The target is a DUF2922 domain-containing protein from Clostridia. Its binding site is a largely helical surface bordered by strand and loop residues, and the binder is a 122-residue nanobody (VHH). All structures and binding changes described here are computed predictions, not experimental observations.

Target sequence: MSIINQKDLVLTYKKEDDSHYSLTVADYKDGITDAEVKTGAQAILTQDIFAPGGMDLTALVSAKRVDKTTTDVSLAN

Starting nanobody sequence: QVQLVESGGGVVQPGRSLRLSCAASGFTGKIIWLGWYRQAPGKQRELVASINIVFGYLNYADSVKGRFTISRDNSKNTMYLQMNSLKPEDTAVYYCATIVKDSSTDELDRHWGQGTQVTVSS

Backbone model:
Amino acid sequence: MSIINQKDLVLTYKKEDDSHYSLTVADYKDGITDAEVKTGAQAILTQDIFAPGGMDLTALVSAKRVDKTTTDVSLAN
Amino acid sequence: QVQLVESGGGVVQPGRSLRLSCAASGFTGKIIWLGWYRQAPGKQRELVASINIVFGYLNYADSVKGRFTISRDNSKNTMYLQMNSLKPEDTAVYYCATIVKDSSTDELDRHWGQGTQVTVSS
């Protein structure tokens, strides 16, 4: 039996043209708080030259924890 | 008040290495982001490498990927930029920068060092 755990943060930002950009932060630390997530995600907005596709990010739209647990089903009796 | 002190700059031949250091002191909050910027004559300042401390996320400019490595030593509040395989186009003033979350206002404040010159020429 195996258990696979995946722990990602998905951060969604708005760009200058109102389109969205999503950044995935893999293997986020255990016990990260909502306040810490907001602080880290907001720090990305203050970087002068972070410009995916040549456009600056203008706002943080959402942040989501995405936790996936995969567990085998036993077929033995 | 926050002070950032860069060191390790100098004049080197192409293909050589340099290690820049940035020591941070005087902050009353948490350092949440560390980065190195550079500015060559006649060009805009550009982000070279950064650490998002909250996430542990590293970012590098495409022009330095595979050659430069950013790191930090938490015990000394010191950030490093290891620059290998230096090229003449890496010639610039290199600035360290931090973002500090102020414990009293909860605001994010960016702070800059004074810069250290790196010159790559024969």
């Amino acid at each position: 039996m195996s258990i696979i755990n995946q722990k990602d943060l998905v951060l969604t930002y708005k760009k200058e043209d109102d389109s969205h950009y999503s950044l995935t932060v893999a293997d986020y630390k255990d016990g990260i708080t909502d306040a810490e997530v907001k602080t880290g995600a907001q720090a990305i907005l203050t970087q002068d030259i972070f410009a995916p596709g040549g456009m600056d990010l203008t706002a943080l739209v959402s942040a989501k924890r995405v936790d996936k647990t995969t567990t085998d089903v036993s077929l033995a009796n | 008040q926050v002070q950032l002190v860069e060191s390790g700059g100098g004049v080197v031949q192409p293909g050589r290495s340099l290690r820049l250091s940035c020591a941070a002191s005087g902050f009353t909050g948490k350092i949440i982001w560390l980065g190195w910027y550079r500015q060559a004559p006649g060009k805009q300042r550009e982000l070279v490498a950064s650490i998002n401390i909250v996430f542990g996320y590293l970012n590098y400019a495409d022009s330095v990927k595979g050659r430069f490595t950013i790191s930090r030593d938490n015990s000394k509040n010191t950030m490093y930029l290891q620059m290998n395989s230096l090229k003449p186009e890496d010639t610039a003033v290199y600035y360290c920068a931090t973002i500090v979350k102020d414990s009293s206002t909860d605001e994010l404040d960016r702070h800059w060092g004074q810069g250290t010159q790196v010159t790559v020429s024969s």

Residues are numbered sequentially along each chain, not by an antibody scheme. Initially, the binder's CDR1 and CDR3 loops meet the target helix around Thr39, Ala43 and Gln47, while CDR2 covers target Gly40 and reaches the strands. Each variant is made from, and compared with, the best design so far, called the current lead.

## Variant 1: L108D

Per the model, binding after L108D moves sharply downward. Binder Leu108, in CDR3, rests against target Gln42, whereas the aspartate variant cannot be placed reliably on the target. A short, charged side chain probably replaces that packing poorly and is costly to withdraw from water.

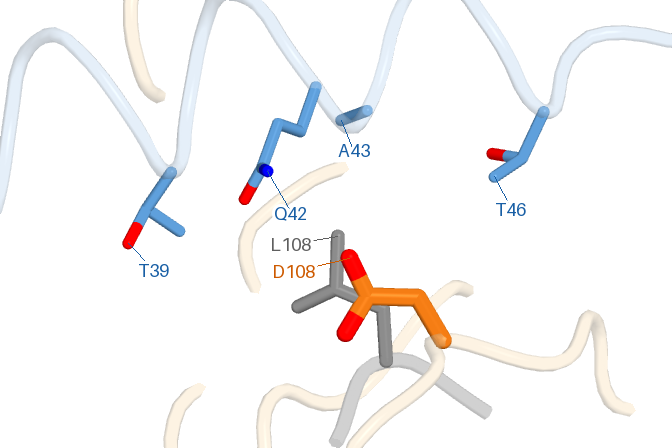
L108D laid onto the earlier pose, with the old side chain gray, the new one orange, and target Thr39, Gln42, Ala43 and Thr46 blue. Only one of the repeated predictions is pictured each time, with dashes for its possible hydrogen bonds; the text goes by what most predictions agree on, which may be fewer bonds.

## Variant 2: W33L

The predicted verdict on W33L is a gain, and this variant becomes the current lead. In CDR1, Trp33 touches target Gln47, while Leu33 touches both Gln47 and Ala43. Binder Ser50 also gains a hydrogen bond to target Gln47, and binder Phe55 reaches target Ile44. The smaller hydrophobic side chain may let the nanobody settle closer to the helix.

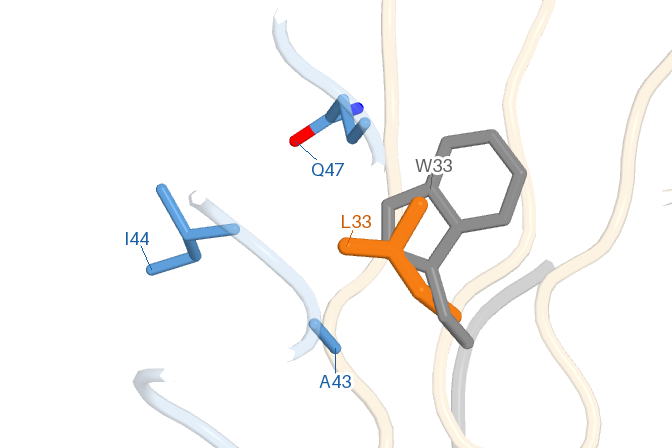
W33L beside target Ala43, Ile44 and Gln47.

## Variant 3: S50I and Y57F

The computed binding call for S50I with Y57F is a large loss. In the lead's CDR2, Ser50 hydrogen-bonds to target Gln47 and Tyr57 lies against target Leu23. Each edit removes a hydroxyl, and isoleucine adds branching near the backbone. No dependable binding arrangement emerges, and the two effects cannot be separated.

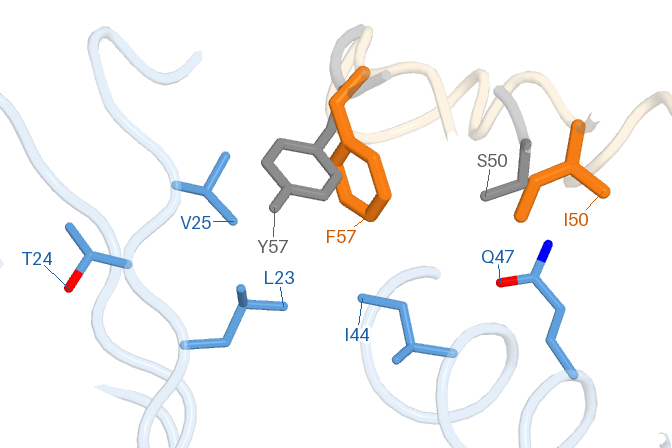
S50I and Y57F with target Leu23, Val25, Ile44 and Gln47.

## Variant 4: R110K

In this model, R110K appears to leave the nanobody no better or worse at binding, so it is not kept. Arg110 in CDR3 hydrogen-bonds to the backbone of target Thr46, while lysine instead packs against target Thr46 and Phe50. The charge is preserved, and the new packing may offset the lost bond.

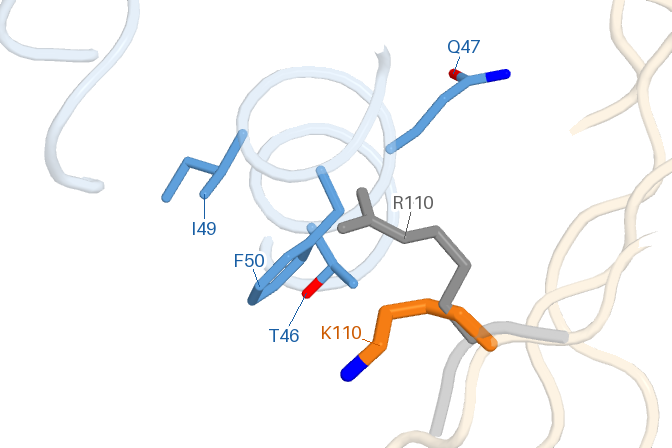
R110K near target Thr46, Gln47, Ile49 and Phe50.

## Variant 5: L33H and S50H

L33H with S50H is modelled as a severe impairment. Binder Leu33 contacts target Ala43 and Gln47, and binder Ser50 hydrogen-bonds to that same glutamine. Two polar rings may be hard to accommodate around it, but the variant's position is too uncertain to show this or to single out either edit.

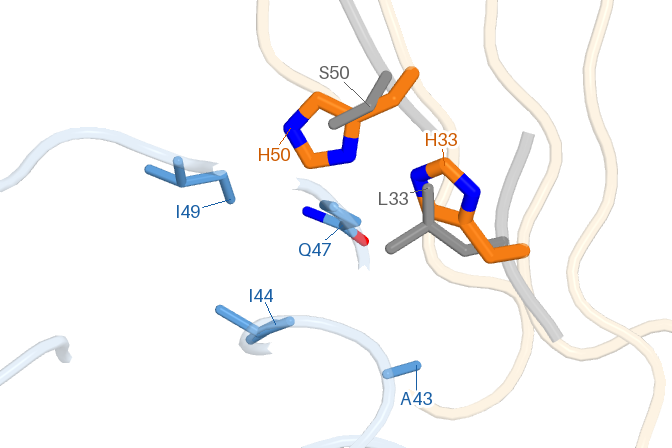
L33H and S50H with target Ala43, Ile44, Gln47 and Ile49.

## Variant 6: L108Y

Incorporating L108Y is predicted to reduce affinity greatly. Binder Leu108 now sits against target Gln42 and Ala43, and the tyrosine variant yields no trustworthy complex. The larger ring may fit poorly in the interface as this lead arranges it, although there are no reliable new contacts to confirm that.

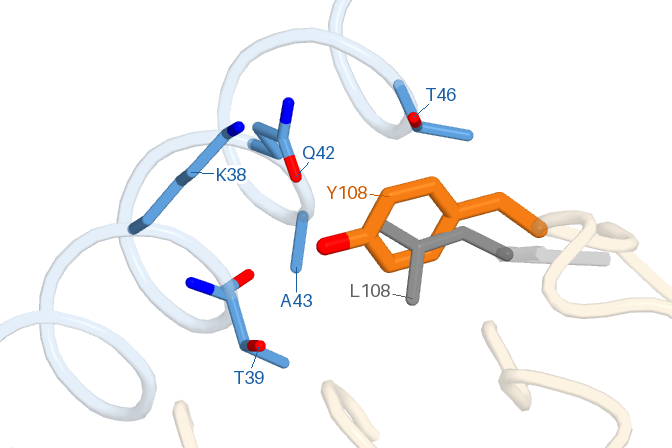
L108Y superimposed on the earlier pose, near target Thr39, Gln42 and Ala43.

## Variant 7: I32L and N52I

After I32L and N52I, modelled binding falls far below that of the current lead. Binder Ile32 packs against target Thr39 and Ala43, and binder Asn52 hydrogen-bonds to the backbone of target Gly40. An isoleucine side chain cannot make that bond, and leucine reshapes the CDR1 contact. Either edit could explain why the variant has no well-defined placement.

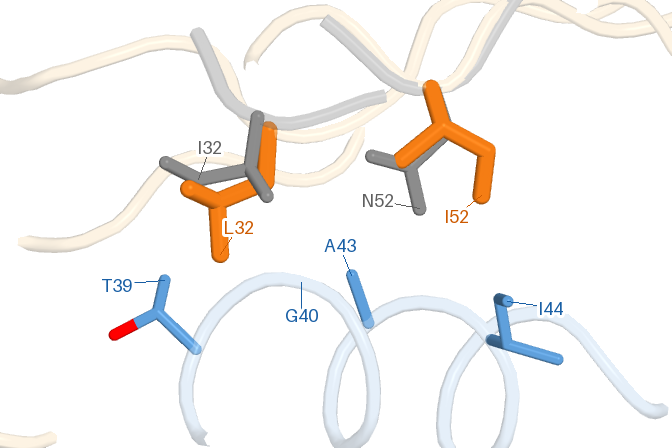
I32L and N52I laid onto the earlier pose, with target Thr39, Gly40, Ala43 and Ile44.

## Variant 8: Y57D

For Y57D, the computed verdict is a heavy loss. Binder Tyr57 leans on Leu23 in a target strand, and with aspartate the bound orientation becomes uncertain. A short carboxylate is probably a poor partner for this nonpolar patch.

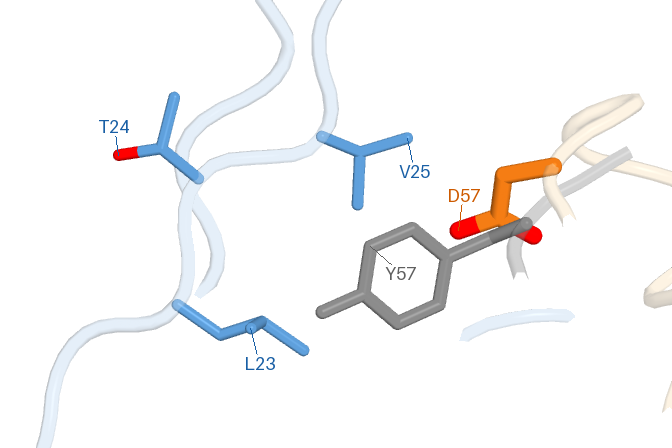
Y57D beside target Leu23, Thr24 and Val25.

## Variant 9: L33H

The model's binding call for L33H alone is a large loss. The packing of binder Leu33 against target Ala43 and Gln47 gives way to an unresolved interface. This edit therefore suffices for a loss like that of variant 5, suggesting that a polar ring is unwelcome here. The separate effect of S50H remains unknown.

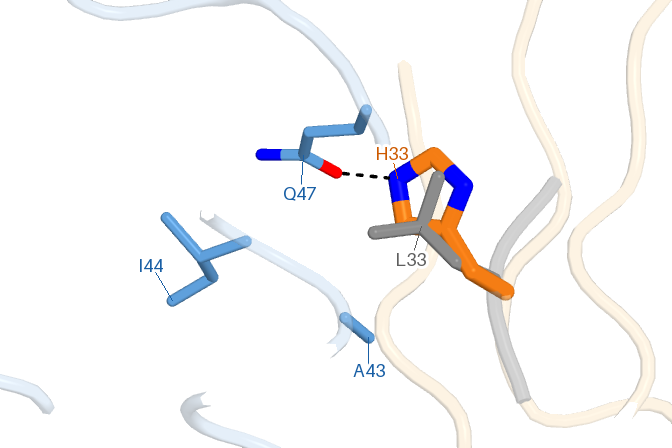
L33H near target Ala43, Ile44 and Gln47.

## Variant 10: Y57M

Y57M appears, in this model, to leave binding about where it was, and the current lead keeps tyrosine. Binder Tyr57 contacts target Leu23, whereas methionine reaches target Ile44 and Phe50. A long, flexible, nonpolar side chain seems able to trade one hydrophobic patch for another.

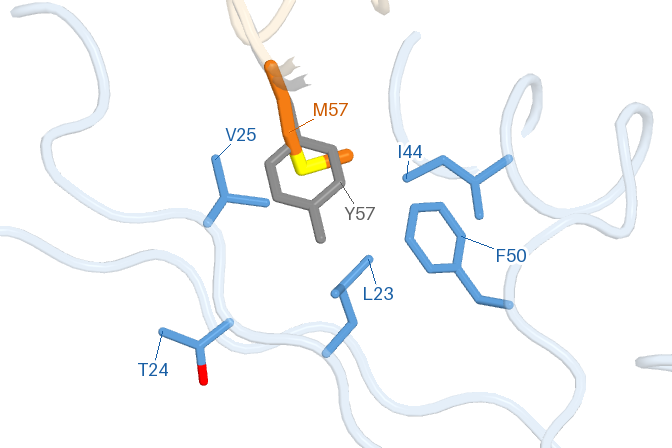
Y57M with target Leu23, Val25, Ile44 and Phe50.

## Variant 11: S50F and F55L

S50F with F55L is a predicted improvement, and both edits enter the current lead. Binder Phe50 replaces the serine's hydrogen bond to target Gln47 with packing against Ile44 and Gln47. Tyr37, in the binder framework, now hydrogen-bonds to that glutamine and touches target Ala51.

Binder Leu55 keeps the phenylalanine's contacts with target Val25 and Gly40 but gives up target Leu9, Leu11, Ile32, Val37, Ala41 and Ile44. Better packing around target Gln47 may outweigh this retreat, but neither edit can be credited alone.

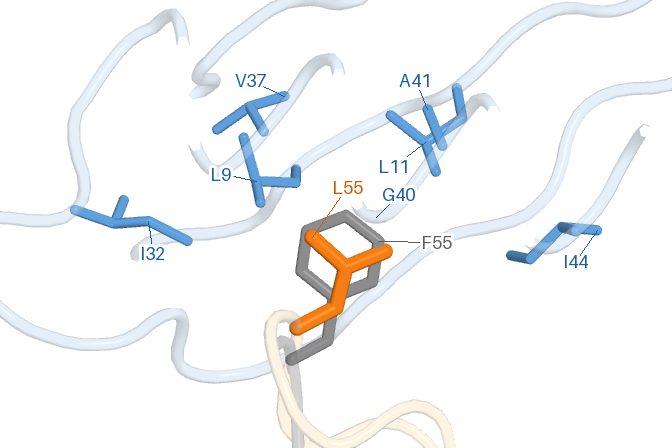
F55L among target Leu9, Leu11, Ile32, Val37, Gly40, Ala41 and Ile44.

## Variant 12: F50W

Incorporating F50W is expected to reduce affinity. Binder Trp50 meets target Ile44 and Gln47 just as phenylalanine does. Binder Tyr37, however, loses target Ala51 while gaining a hydrogen bond to the Gln47 backbone. The bulkier ring may nudge the neighbouring framework into a less favorable fit.

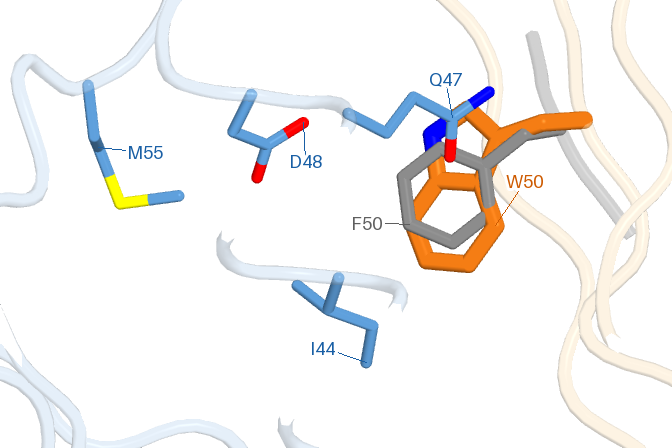
F50W near target Ile44, Gln47, Asp48 and Met55.

## Variant 13: I32W

Per the model, I32W sends binding steeply downward. Binder Ile32 covers target Thr39 and Ala43, whereas tryptophan leaves Ala43 and lies along Glu36, Thr39 and Gly40. Binder Lys30 gains a salt bridge to target Glu36, and binder Lys101 gains packing against Thr39. However, binder Tyr37, Val54 and Arg110 lose target Ala51, Gly40 and Phe50, respectively, suggesting that the large ring unsettles the wider interface.

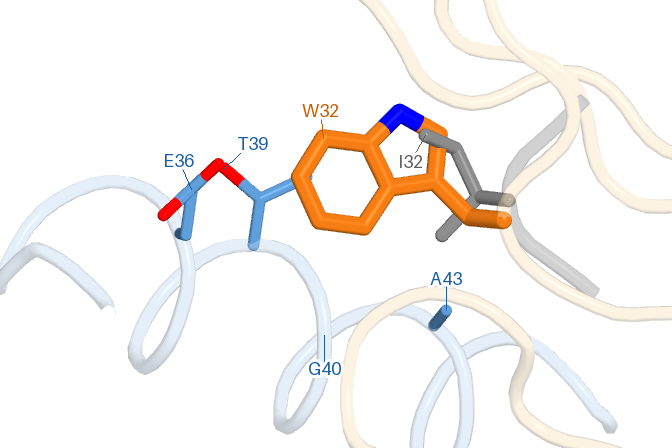
I32W beside target Glu36, Thr39, Gly40 and Ala43.

## Variant 14: L108Y and R110H

The predicted verdict on L108Y with R110H is neutral, and neither is carried forward. Binder Tyr108 retains leucine's contacts with target Gln42 and Ala43, adding packing and a backbone hydrogen bond at Thr39. Binder His110 touches target Phe50, as arginine does. The contrast with variant 6 suggests that tolerance of tyrosine depends on context, supplied either by His110 or by the intervening CDR2 edits.

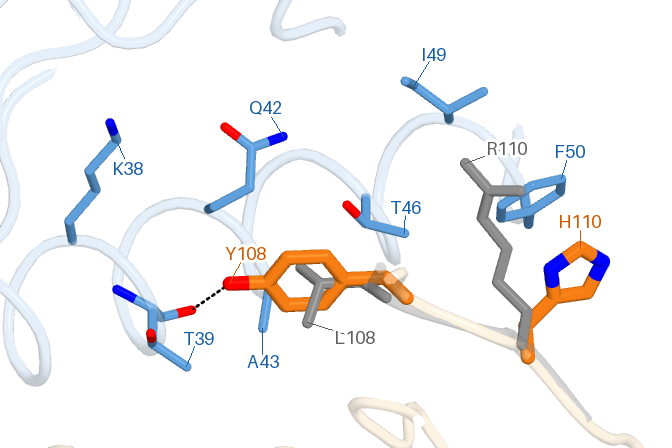
L108Y and R110H with target Thr39, Gln42, Ala43 and Phe50.

## Variant 15: Y57I

The computed call for Y57I is a loss of binding. Binder Tyr57 now spans target Leu23 and Val25, but isoleucine reaches only Val25. Elsewhere, binder Tyr37 exchanges target Ala51 for Ile49, and binder Leu47 and Asn59 replace Arg110 against target Phe50. Since methionine is tolerated in an earlier lead, position 57 may need reach as well as nonpolar character.

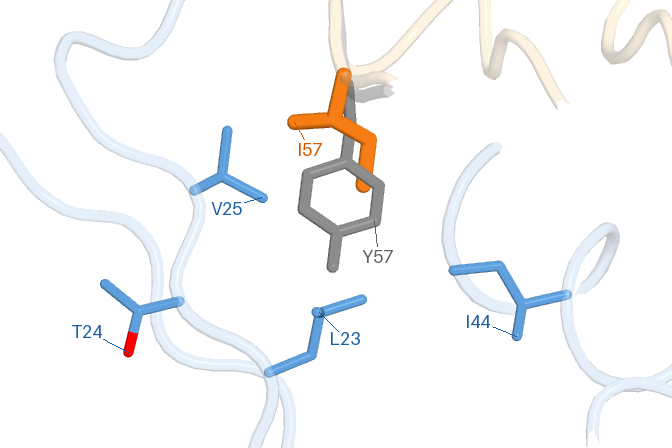
Y57I near target Leu23, Thr24, Val25 and Ile44.

## Variant 16: R110K

In this model, R110K on the current lead appears to make binding neither stronger nor weaker, and it is not retained. Binder Arg110 contacts target Phe50, while lysine also touches Thr46 and Ile49. The contacts do not explain why this broader packing brings no benefit.

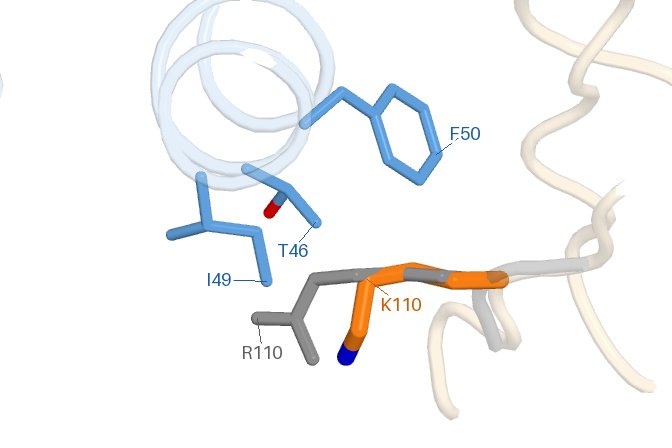
R110K beside target Thr46, Ile49 and Phe50.

## Variant 17: L33R

L33R is computed to be a major impairment. Binder Leu33 fits against target Ala43 and Gln47, but arginine only grazes Ala43. Binder Tyr37 loses both its hydrogen bond to target Gln47 and its contact with Ala51, and binder Phe50 parts from target Ile44. A long, charged side chain probably disrupts this closely packed cluster.

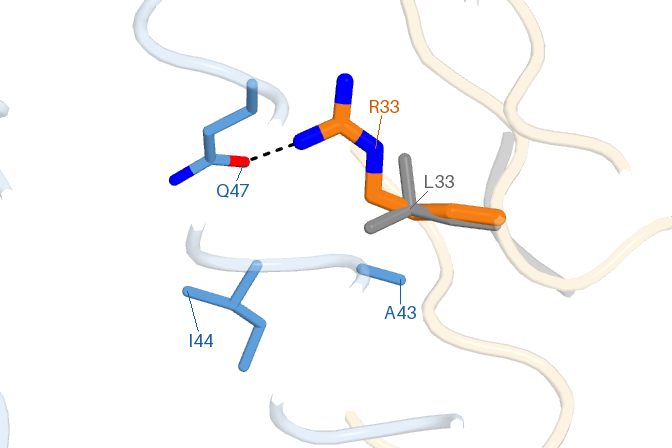
L33R with target Ala43, Ile44 and Gln47.

## Variant 18: R110L

Incorporating R110L is predicted to boost affinity, making this variant the current lead. Binder Leu110 rests against target Phe50, as arginine does, so the partner residue is unchanged. A plausible reason for the gain is that leucine suits an aromatic neighbour better than the more polar arginine, lysine or histidine.

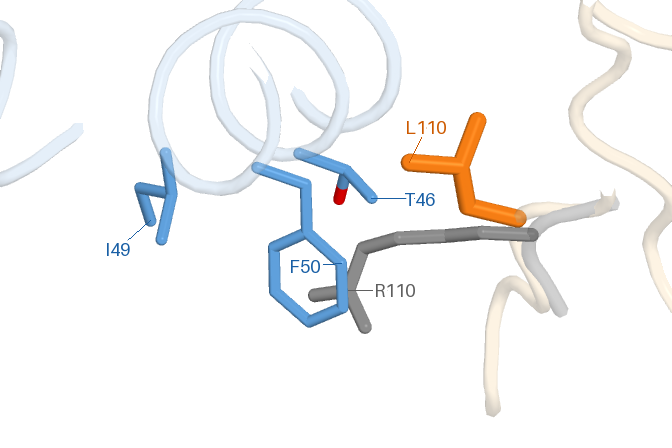
R110L near target Thr46, Ile49 and Phe50.

## The resulting design

The best design overall is variant 18, which carries W33L, S50F, F55L and R110L. It is predicted to bind far better than the starting nanobody, and its interface is modelled with confidence.

Final nanobody sequence: QVQLVESGGGVVQPGRSLRLSCAASGFTGKIILLGWYRQAPGKQRELVAFINIVLGYLNYADSVKGRFTISRDNSKNTMYLQMNSLKPEDTAVYYCATIVKDSSTDELDLHWGQGTQVTVSS

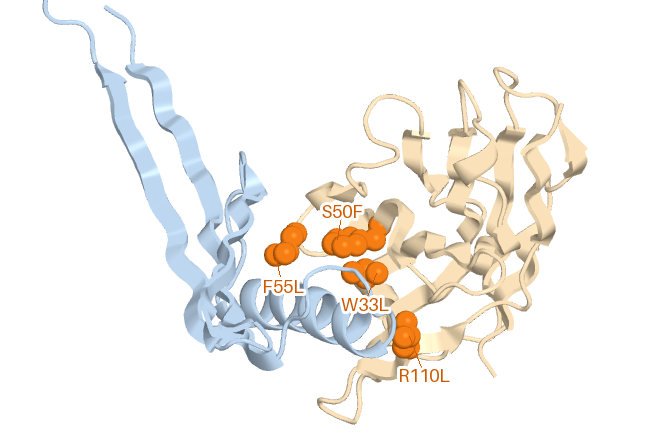
The whole final complex, with the target pale blue, the binder pale orange, and side chains that differ from the start shown as orange spheres.

## What the target wants from a binder

The predictions favor moderately sized nonpolar side chains around target Ala43, Ile44 and Gln47. On the binder, that means leucine at 33 and phenylalanine at 50, the latter introduced together with Leu55, while framework Tyr37 gives target Gln47 a hydrogen-bond partner. Binder Ile32, Ile99 and Leu108 extend the packing along the helix. Binder Asn52 and Lys101 hydrogen-bond to the target's Gly40 backbone and Thr39, respectively, although neither is tested alone.

Toward the edges, the model prefers leucine at binder position 110, against target Phe50. At binder position 57 it favors a long, uncharged side chain, such as the tyrosine that spans target Leu23 and Val25.

The predictions disfavor histidine or arginine at binder position 33, aspartate at 57 or 108, isoleucine at 57, and tryptophan at 32, 33 or 50, while tyrosine at 108 depends on its surroundings. Overall, they reward side chains of suitable size and polarity more consistently than those that simply touch more of the target.